User: The target is a regulatory protein from Streptosporangiaceae, and the binder is a nanobody.

Target: MRTIPIPVDVSMLRISCAKAPRPRLVSKETGEIKRDRDGNPIYEVTLLVEDEAGRMELVKVYVTPEPQIAPGDEVVPVGLAASIWEQAGRWGIAYRARSIIPAGSAGAGVG

Starting nanobody: EVQLLESGGGEVQPGGSLRLSCAASGFTFSSFNMSWYRQAPGKQREWVSVILDQGFTFYAESVKGRFTISRDNAKNTLYLQMSSLRAEDTAVYYCAKIKFFLGSPGGGGSQYWGQGTLVTVKP

A model of the two together, with the target as the first chain:
């Protein structure tokens, strides 16, 4: 079971690309790539998230299409949302973004 | 059993340098992201720096340009080279093993901590 997406406010977070985007796999054995409803490959990105209290988390985010970012880039995840899932007494949080762009590419218009 | 043992702390004058070490055992060191945290008296523990298993590094803004994290996978040792030290860098410094992150199936991560090493920057 999975909840509806809950929007995440990133305005107070400093976020960087920690690991390069890679295709999300259905199976490591077959190498089959997980795809969205429209057939696009889903990518996973590891982001480093720092809050104002000096806490740091490494967060996996799923995104389609492949974001044009590299490790070390400060980034902006656009349309970041969390869904809570529960199965057989276990639960977790899945993160998805509509896109992830370099802060510098958005920074020409961000004052 | 995961064990992390920090060393290299001490007293130093402002502008001085120190190198911290963290000896790691009980896990495959090269496969894990490793981090430094610090806790000043009366404050919450705060993140300082992380080095990923692939070698890429990140720093808190307050230490960027002054601190350098590194690792020696052959010696199972994590390092923090600190320079241009300031009074606000006075804290107990902790080595941490980062295993999980949020958003993965199976839930949140766990971190393992050393006992810490004290760095005192004298006024």
């Amino acid at each position: 079971m999975r909840t509806i997406p809950i929007p995440v406010d990133v305005s107070m977070l400093r976020i960087s690309c920690a690991k390069a985007p890679r295709p999300r796999l259905v199976s490591k054995e077959t190498g089959e790539i997980k795809r969205d409803r429209d057939g696009n490959p889903i990518y996973e990105v590891t982001l480093l998230v720092e809050d104002e209290a000096g806490r740091m988390e490494l967060v996996k985010v799923y995104v389609t299409p492949e974001p044009q970012i590299a490790p070390g880039d400060e980034v902006v995840p656009v349309g970041l949302a969390a869904s809570i899932w529960e199965q057989a007494g276990r639960w977790g949080i899945a993160y998805r973004a509509r896109s992830i762009i370099p802060a510098g590419s958005a920074g020409a218009g961000v004052g | 059993e995961v064990q992390l043992l920090e060393s290299g702390g001490g007293e130093v004058q402002p502008g001085g340098s120190l190198r911290l070490s963290c000896a790691a055992s009980g896990f495959t060191f090269s496969s894990f992201n490793m981090s430094w945290y610090r806790q000043a008296p009366g404050k919450q523990r705060e993140w300082v720096s992380v080095i990923l298993d692939q070698g890429f590094t990140f720093y808190a803004e307050s230490v960027k340009g002054r601190f350098t994290i590194s690792r020696d996978n052959a010696k199972n040792t994590l390092y923090l080279q600190m320079s241009s030290l300031r009074a606000e860098d006075t804290a107990v410094y902790y080595c941490a093993k980062i295993k999980f992150f949020l958003g993965s199936p199976g839930g949140g991560g766990s971190q393992y901590w050393g006992q810490g090493t004290l760095v005192t920057v004298k006024p």

Where do they meet?

Advisor: The site lies mostly on the target's strands, with hydrophobic L48 and M56 and positively charged R14 and K19, plus loop residues P71 and G72. Numbering is sequential along each chain, not an antibody scheme. All structures and binding outcomes here are computed, not measured.

User: With the starting nanobody as the baseline, what does Y59F+G106L+G107A do?

Advisor: Y59 in CDR2 grazes target R14, while G106 and G107 in CDR3 graze target R90 and W91, respectively. By the model, this design is less likely to bind. It has no reliable pose, and no single substitution can be blamed.

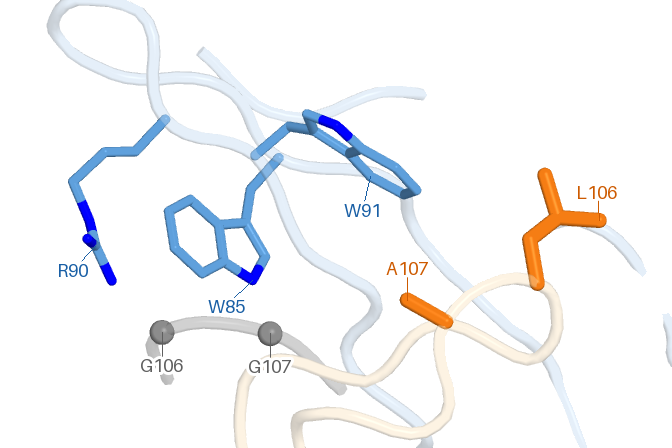
G106L+G107A overlaid on the baseline pose, with old side chains gray, new ones orange, and target W85, R90 and W91 blue. The close-ups each come from a single predicted structure, whose polar contacts are dashed; a bond that most other predictions lack is treated as absent in the text.

User: What about F58M?

Advisor: F58, in CDR2, rests against target S16, A18, L48 and G72. Methionine makes binding less likely in the model. No dependable pose emerges, but a flexible chain may cover this patch less well than a flat ring.

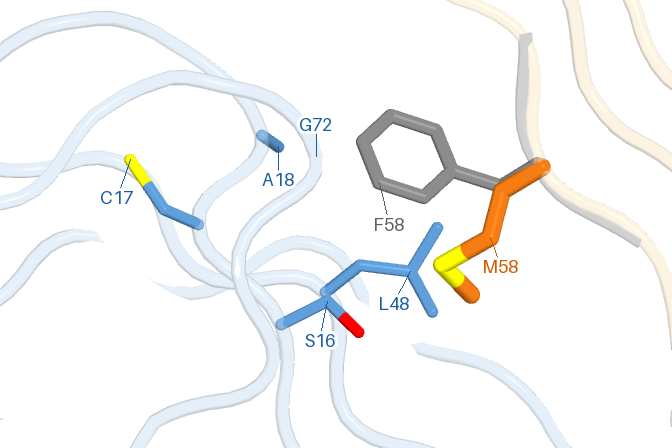
F58M overlaid on the baseline pose, near target S16, A18, L48 and G72.

User: And F58N?

Advisor: This replaces the same ring on the same patch, and binding is again predicted to be less likely. The pose is uncertain; small, polar asparagine probably suits target A18 and L48 poorly.

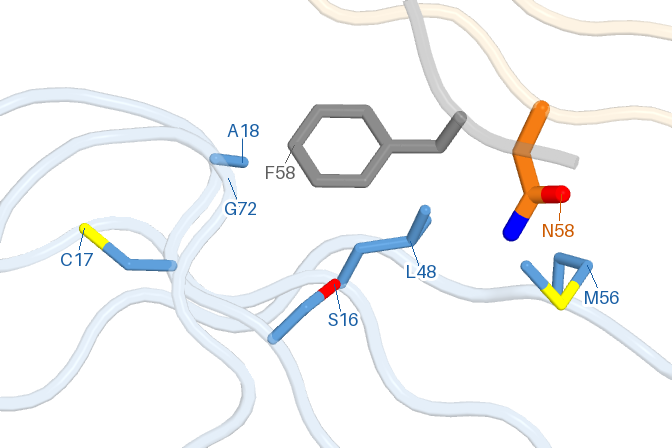
F58N with target S16, A18, L48 and G72.

User: How does D53G fare?

Advisor: D53, in CDR2, forms a salt bridge with target K19. The model rates the design less likely to bind and cannot place it confidently. Glycine presumably deprives the lysine of a polar partner.

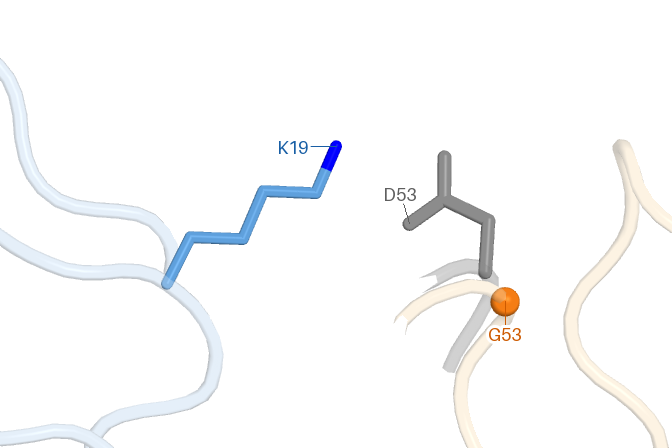
D53G with target K19.

User: What does F58T do?

Advisor: Threonine replaces the ring lying against target A18 and L48. The predicted chance of binding falls. There is no trustworthy pose, though a short, branched side chain plausibly cannot span the patch.

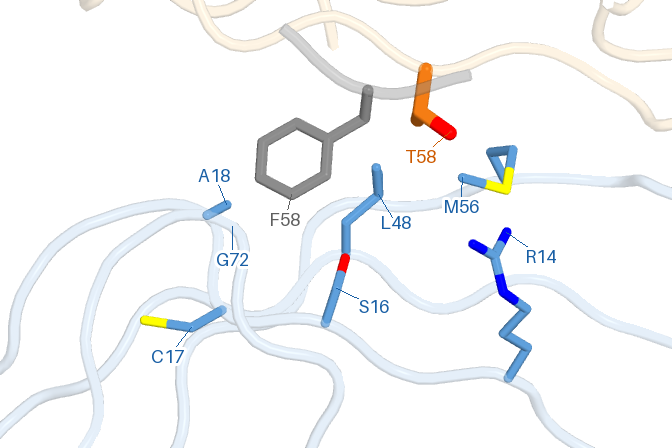
F58T with target S16, A18, L48 and G72.

User: And D53Y+F101V+L102E?

Advisor: D53 pairs with target K19; in CDR3, F101 brushes target L58 and L102 leans on target Y95. The combination is less likely to bind, by the model, and its pose is unresolved. Losing the salt bridge or putting charge at a hydrophobic contact could each contribute.

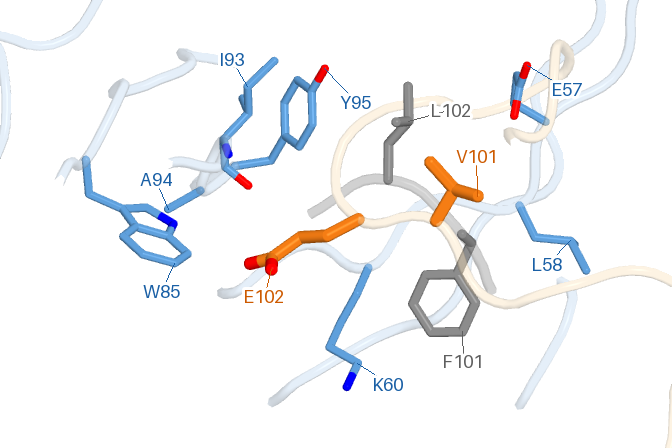
F101V+L102E overlaid on the baseline pose, near target E57, L58, K60 and Y95.

User: What about Q54D?

Advisor: Q54, in CDR2, only just reaches target K19. The model finds this design far more likely to bind, and it becomes the baseline. D54 also makes only slight contact, so contacts alone do not explain the gain. Longer-range attraction between aspartate and lysine might.

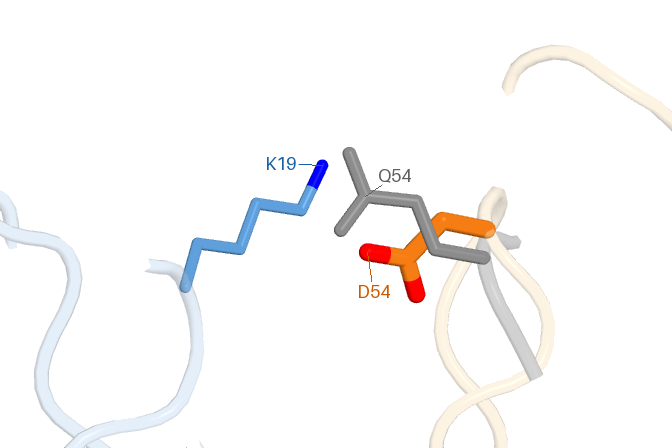
Q54D with target K19.

User: How does G103V do?

Advisor: G103, in CDR3, skims target W85, W91, G92 and I93. Binding becomes far less likely in the model. Valine merely grazes target R90 and W91, suggesting that the loop needs glycine's small size or backbone freedom.

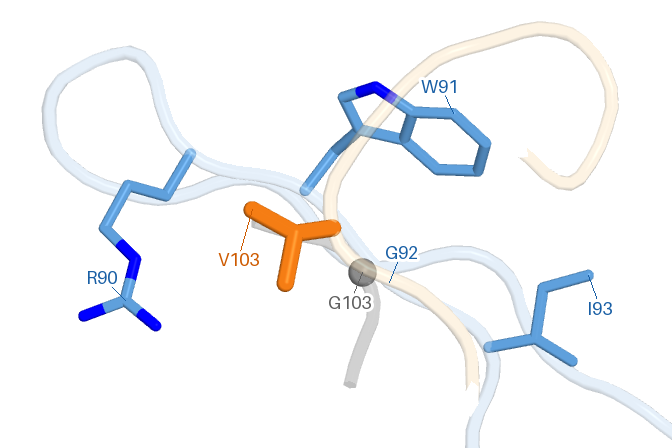
G103V with target R90, W91, G92 and I93.

User: And Q111H?

Advisor: Q111, in CDR3, lightly touches target M56. With histidine, the design is predicted more likely to bind and becomes the baseline, retaining Q54D. H111 brushes target M56 and E57. Binder Y37 gains a hydrogen bond to the backbone of target M56, while binder F101 meets target E57 and forms a backbone hydrogen bond with target L58. The benefit may thus be indirect, through how the loop settles.

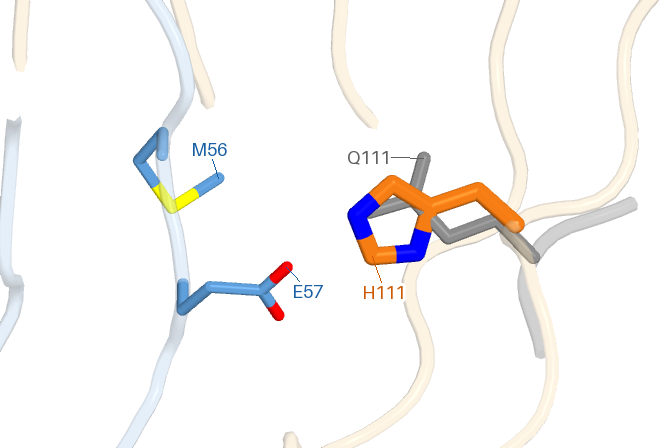
Q111H with target M56 and E57.

User: What does F100G+F101V+S110P do?

Advisor: All lie in CDR3. F100 rests on target T46, L58 and K60. F101 contacts target E57 and Y95, besides its backbone bond to target L58, and S110 has no lasting contact. By the model, binding is more likely, so all three join the baseline.

G100 and P110 make no steady contact, and V101 lies against target L58, V59 and K60. Binder L102 now meets target E57 and V59 and takes over the backbone bond to target L58, while binder Y37 loses its hydrogen bond. The loop seems to slide by one residue along the target strand, perhaps pairing better, but no substitution earns the credit alone.

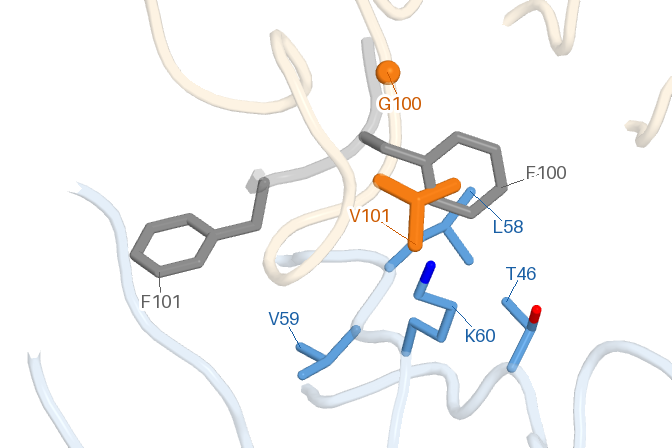
F100G+F101V with target T46, L58, V59 and K60, the old binder overlaid on the new pose.

User: What about V50G+D53S+G103L?

Advisor: V50, in CDR2, sits against target M56, D53 pairs with target K19, and G103 now skims target K60, Y62, I93 and Y95. The model makes this design far less likely to bind, with no reliable pose. Lost packing, lost charge pairing and a crowded loop are all possible causes.

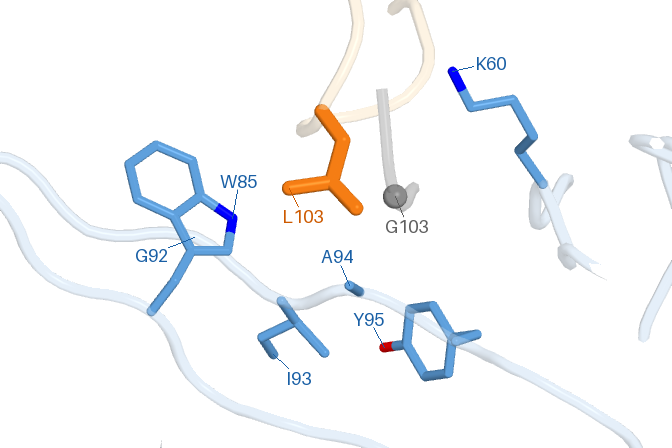
G103L overlaid on the baseline pose, near target K60, W85, I93 and Y95.

User: And V101F?

Advisor: V101 contacts target L58, V59 and K60. Restoring phenylalanine leaves binding about as likely in the model, so the baseline keeps valine. The ring touches the same residues. Binder G103 gains a backbone bond with target I93 and binder P105 meets target W85, but binder L102 loses a backbone bond with target K60. These changes may cancel out.

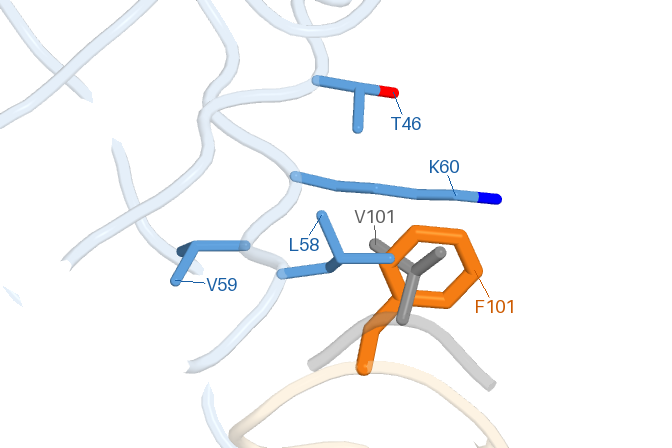
V101F with target T46, L58, V59 and K60.

User: How does S104Q fare?

Advisor: S104, in CDR3, hydrogen-bonds to target K60. The predicted likelihood of binding hardly moves, and serine stays. Glutamine rests against that lysine instead, suggesting the hydrogen bond is dispensable.

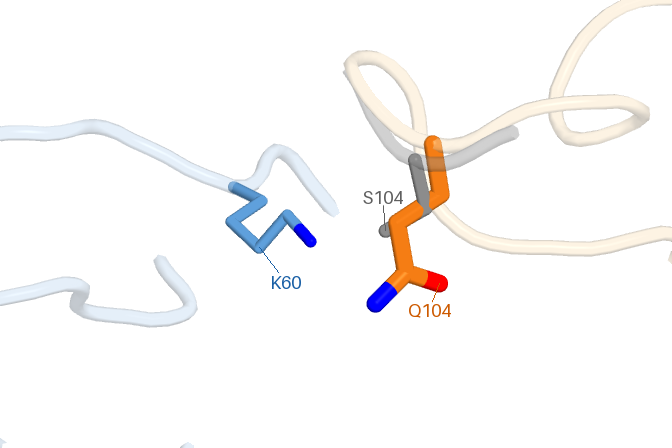
S104Q with target K60.

User: What does F58L+I98M+G103I do?

Advisor: F58 covers target S16, C17, A18, L48 and G72. In CDR3, I98 grazes target M56 and L58, and G103 skims target K60, Y62, I93 and Y95. This design is far less likely to bind, by the model.

The new leucine keeps only target A18 and L48, M98 presses on target M56, and I103 brushes target W85. Binder L102 loses its hold on target E57, L58 and V59, although binder Y37, P105 and G108 gain contacts. Reduced coverage and a displaced loop probably outweigh those gains, but the substitutions' effects cannot be separated.

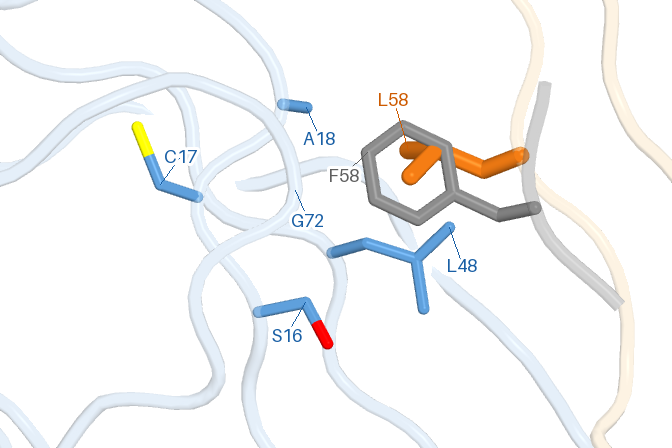
F58L with target S16, C17, A18, L48 and G72.

User: And D53W+F56M+S104W?

Advisor: D53 pairs with target K19, F56 in CDR2 lies on target P71 and G72, and S104 bonds to target K60. The modelled chance of binding drops sharply. With no dependable pose, the lost salt bridge, missing phenyl ring and added bulk are only candidate explanations.

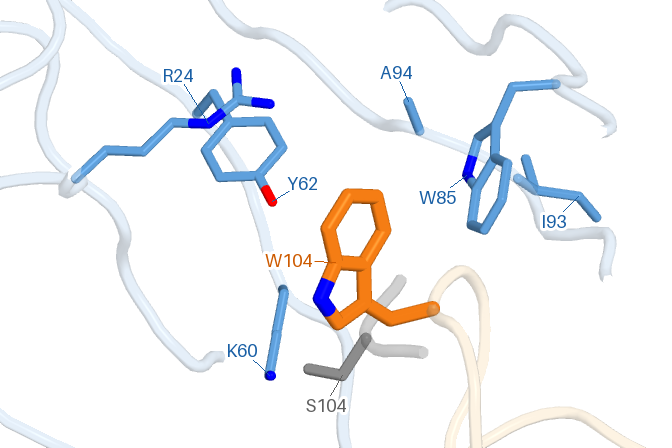
S104W overlaid on the baseline pose, near target K60, Y62, W85 and I93.

User: What about L102F?

Advisor: L102 lies against target E57 and V59, with backbone hydrogen bonds to target L58 and K60. The model finds binding about equally likely, and leucine stays. Phenylalanine preserves all these contacts, so either hydrophobic side chain seems to support the pairing.

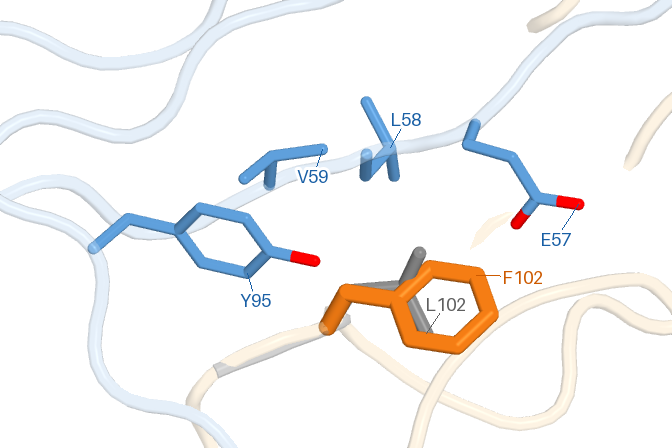
L102F with target E57, L58, V59 and Y95.

User: How does S104A do?

Advisor: This removes the serine hydroxyl at a position that hydrogen-bonds to target K60. Predicted binding is about as likely as before, leaving the baseline unchanged. Alanine only grazes the lysine, again suggesting that the bond contributes little.

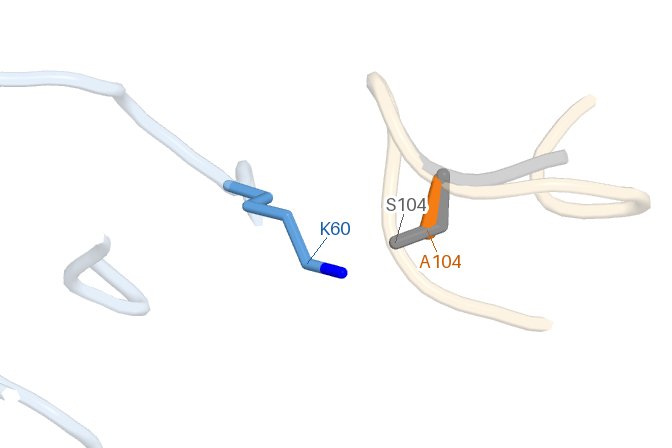
S104A with target K60.

User: And D53N?

Advisor: D53 holds its salt bridge to target K19. By the model, the design is about as likely to bind, so aspartate remains. Asparagine hydrogen-bonds to the lysine. A neutral polar partner apparently suffices, perhaps because binder D54 supplies a nearby charge.

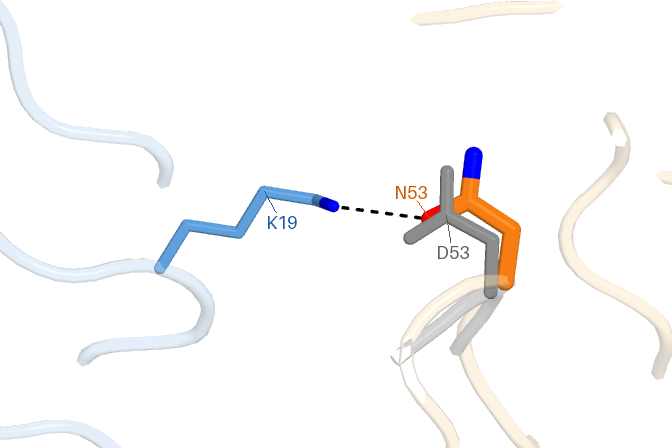
D53N with target K19.

User: Which design ranks highest overall?

Advisor: It carries Q54D+F100G+F101V+S110P+Q111H. The model finds it far more likely to bind than the start and predicts its interface confidently, with binder D53 and D54 both forming salt bridges to target K19.

Its sequence: EVQLLESGGGEVQPGGSLRLSCAASGFTFSSFNMSWYRQAPGKQREWVSVILDDGFTFYAESVKGRFTISRDNAKNTLYLQMSSLRAEDTAVYYCAKIKGVLGSPGGGGPHYWGQGTLVTVKP

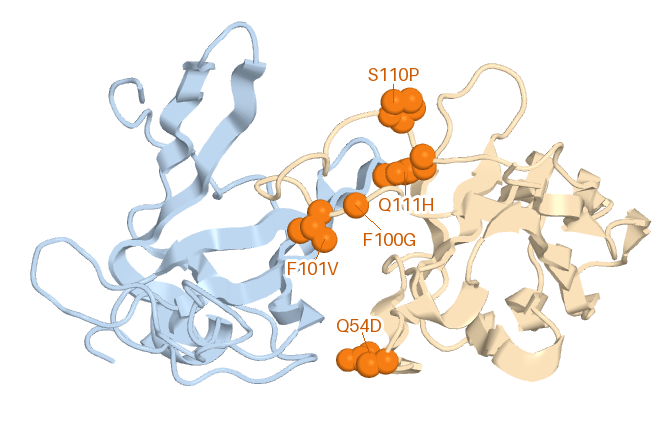
The whole final complex, target pale blue and binder pale orange, with side chains that differ from the start as orange spheres.

User: What does this target want from a binder?

Advisor: In CDR2, the predictions favor phenylalanine at 58 over target A18 and L48, and, facing target K19, aspartate at 54 with aspartate or asparagine at 53. Binder W47 and V50 pack against target M56, binder F56 covers target P71, and binder E61 pairs with target R14, though none is tested alone.

In CDR3, they favor backbone pairing with target L58 and K60, with valine or phenylalanine at binder 101, leucine or phenylalanine at 102, glycine at 103 and histidine at 111. Position 104 accepts serine, alanine or glutamine. They argue against removing the binder's ring at 58, stripping the polar side chain from 53, or adding bulk at 103.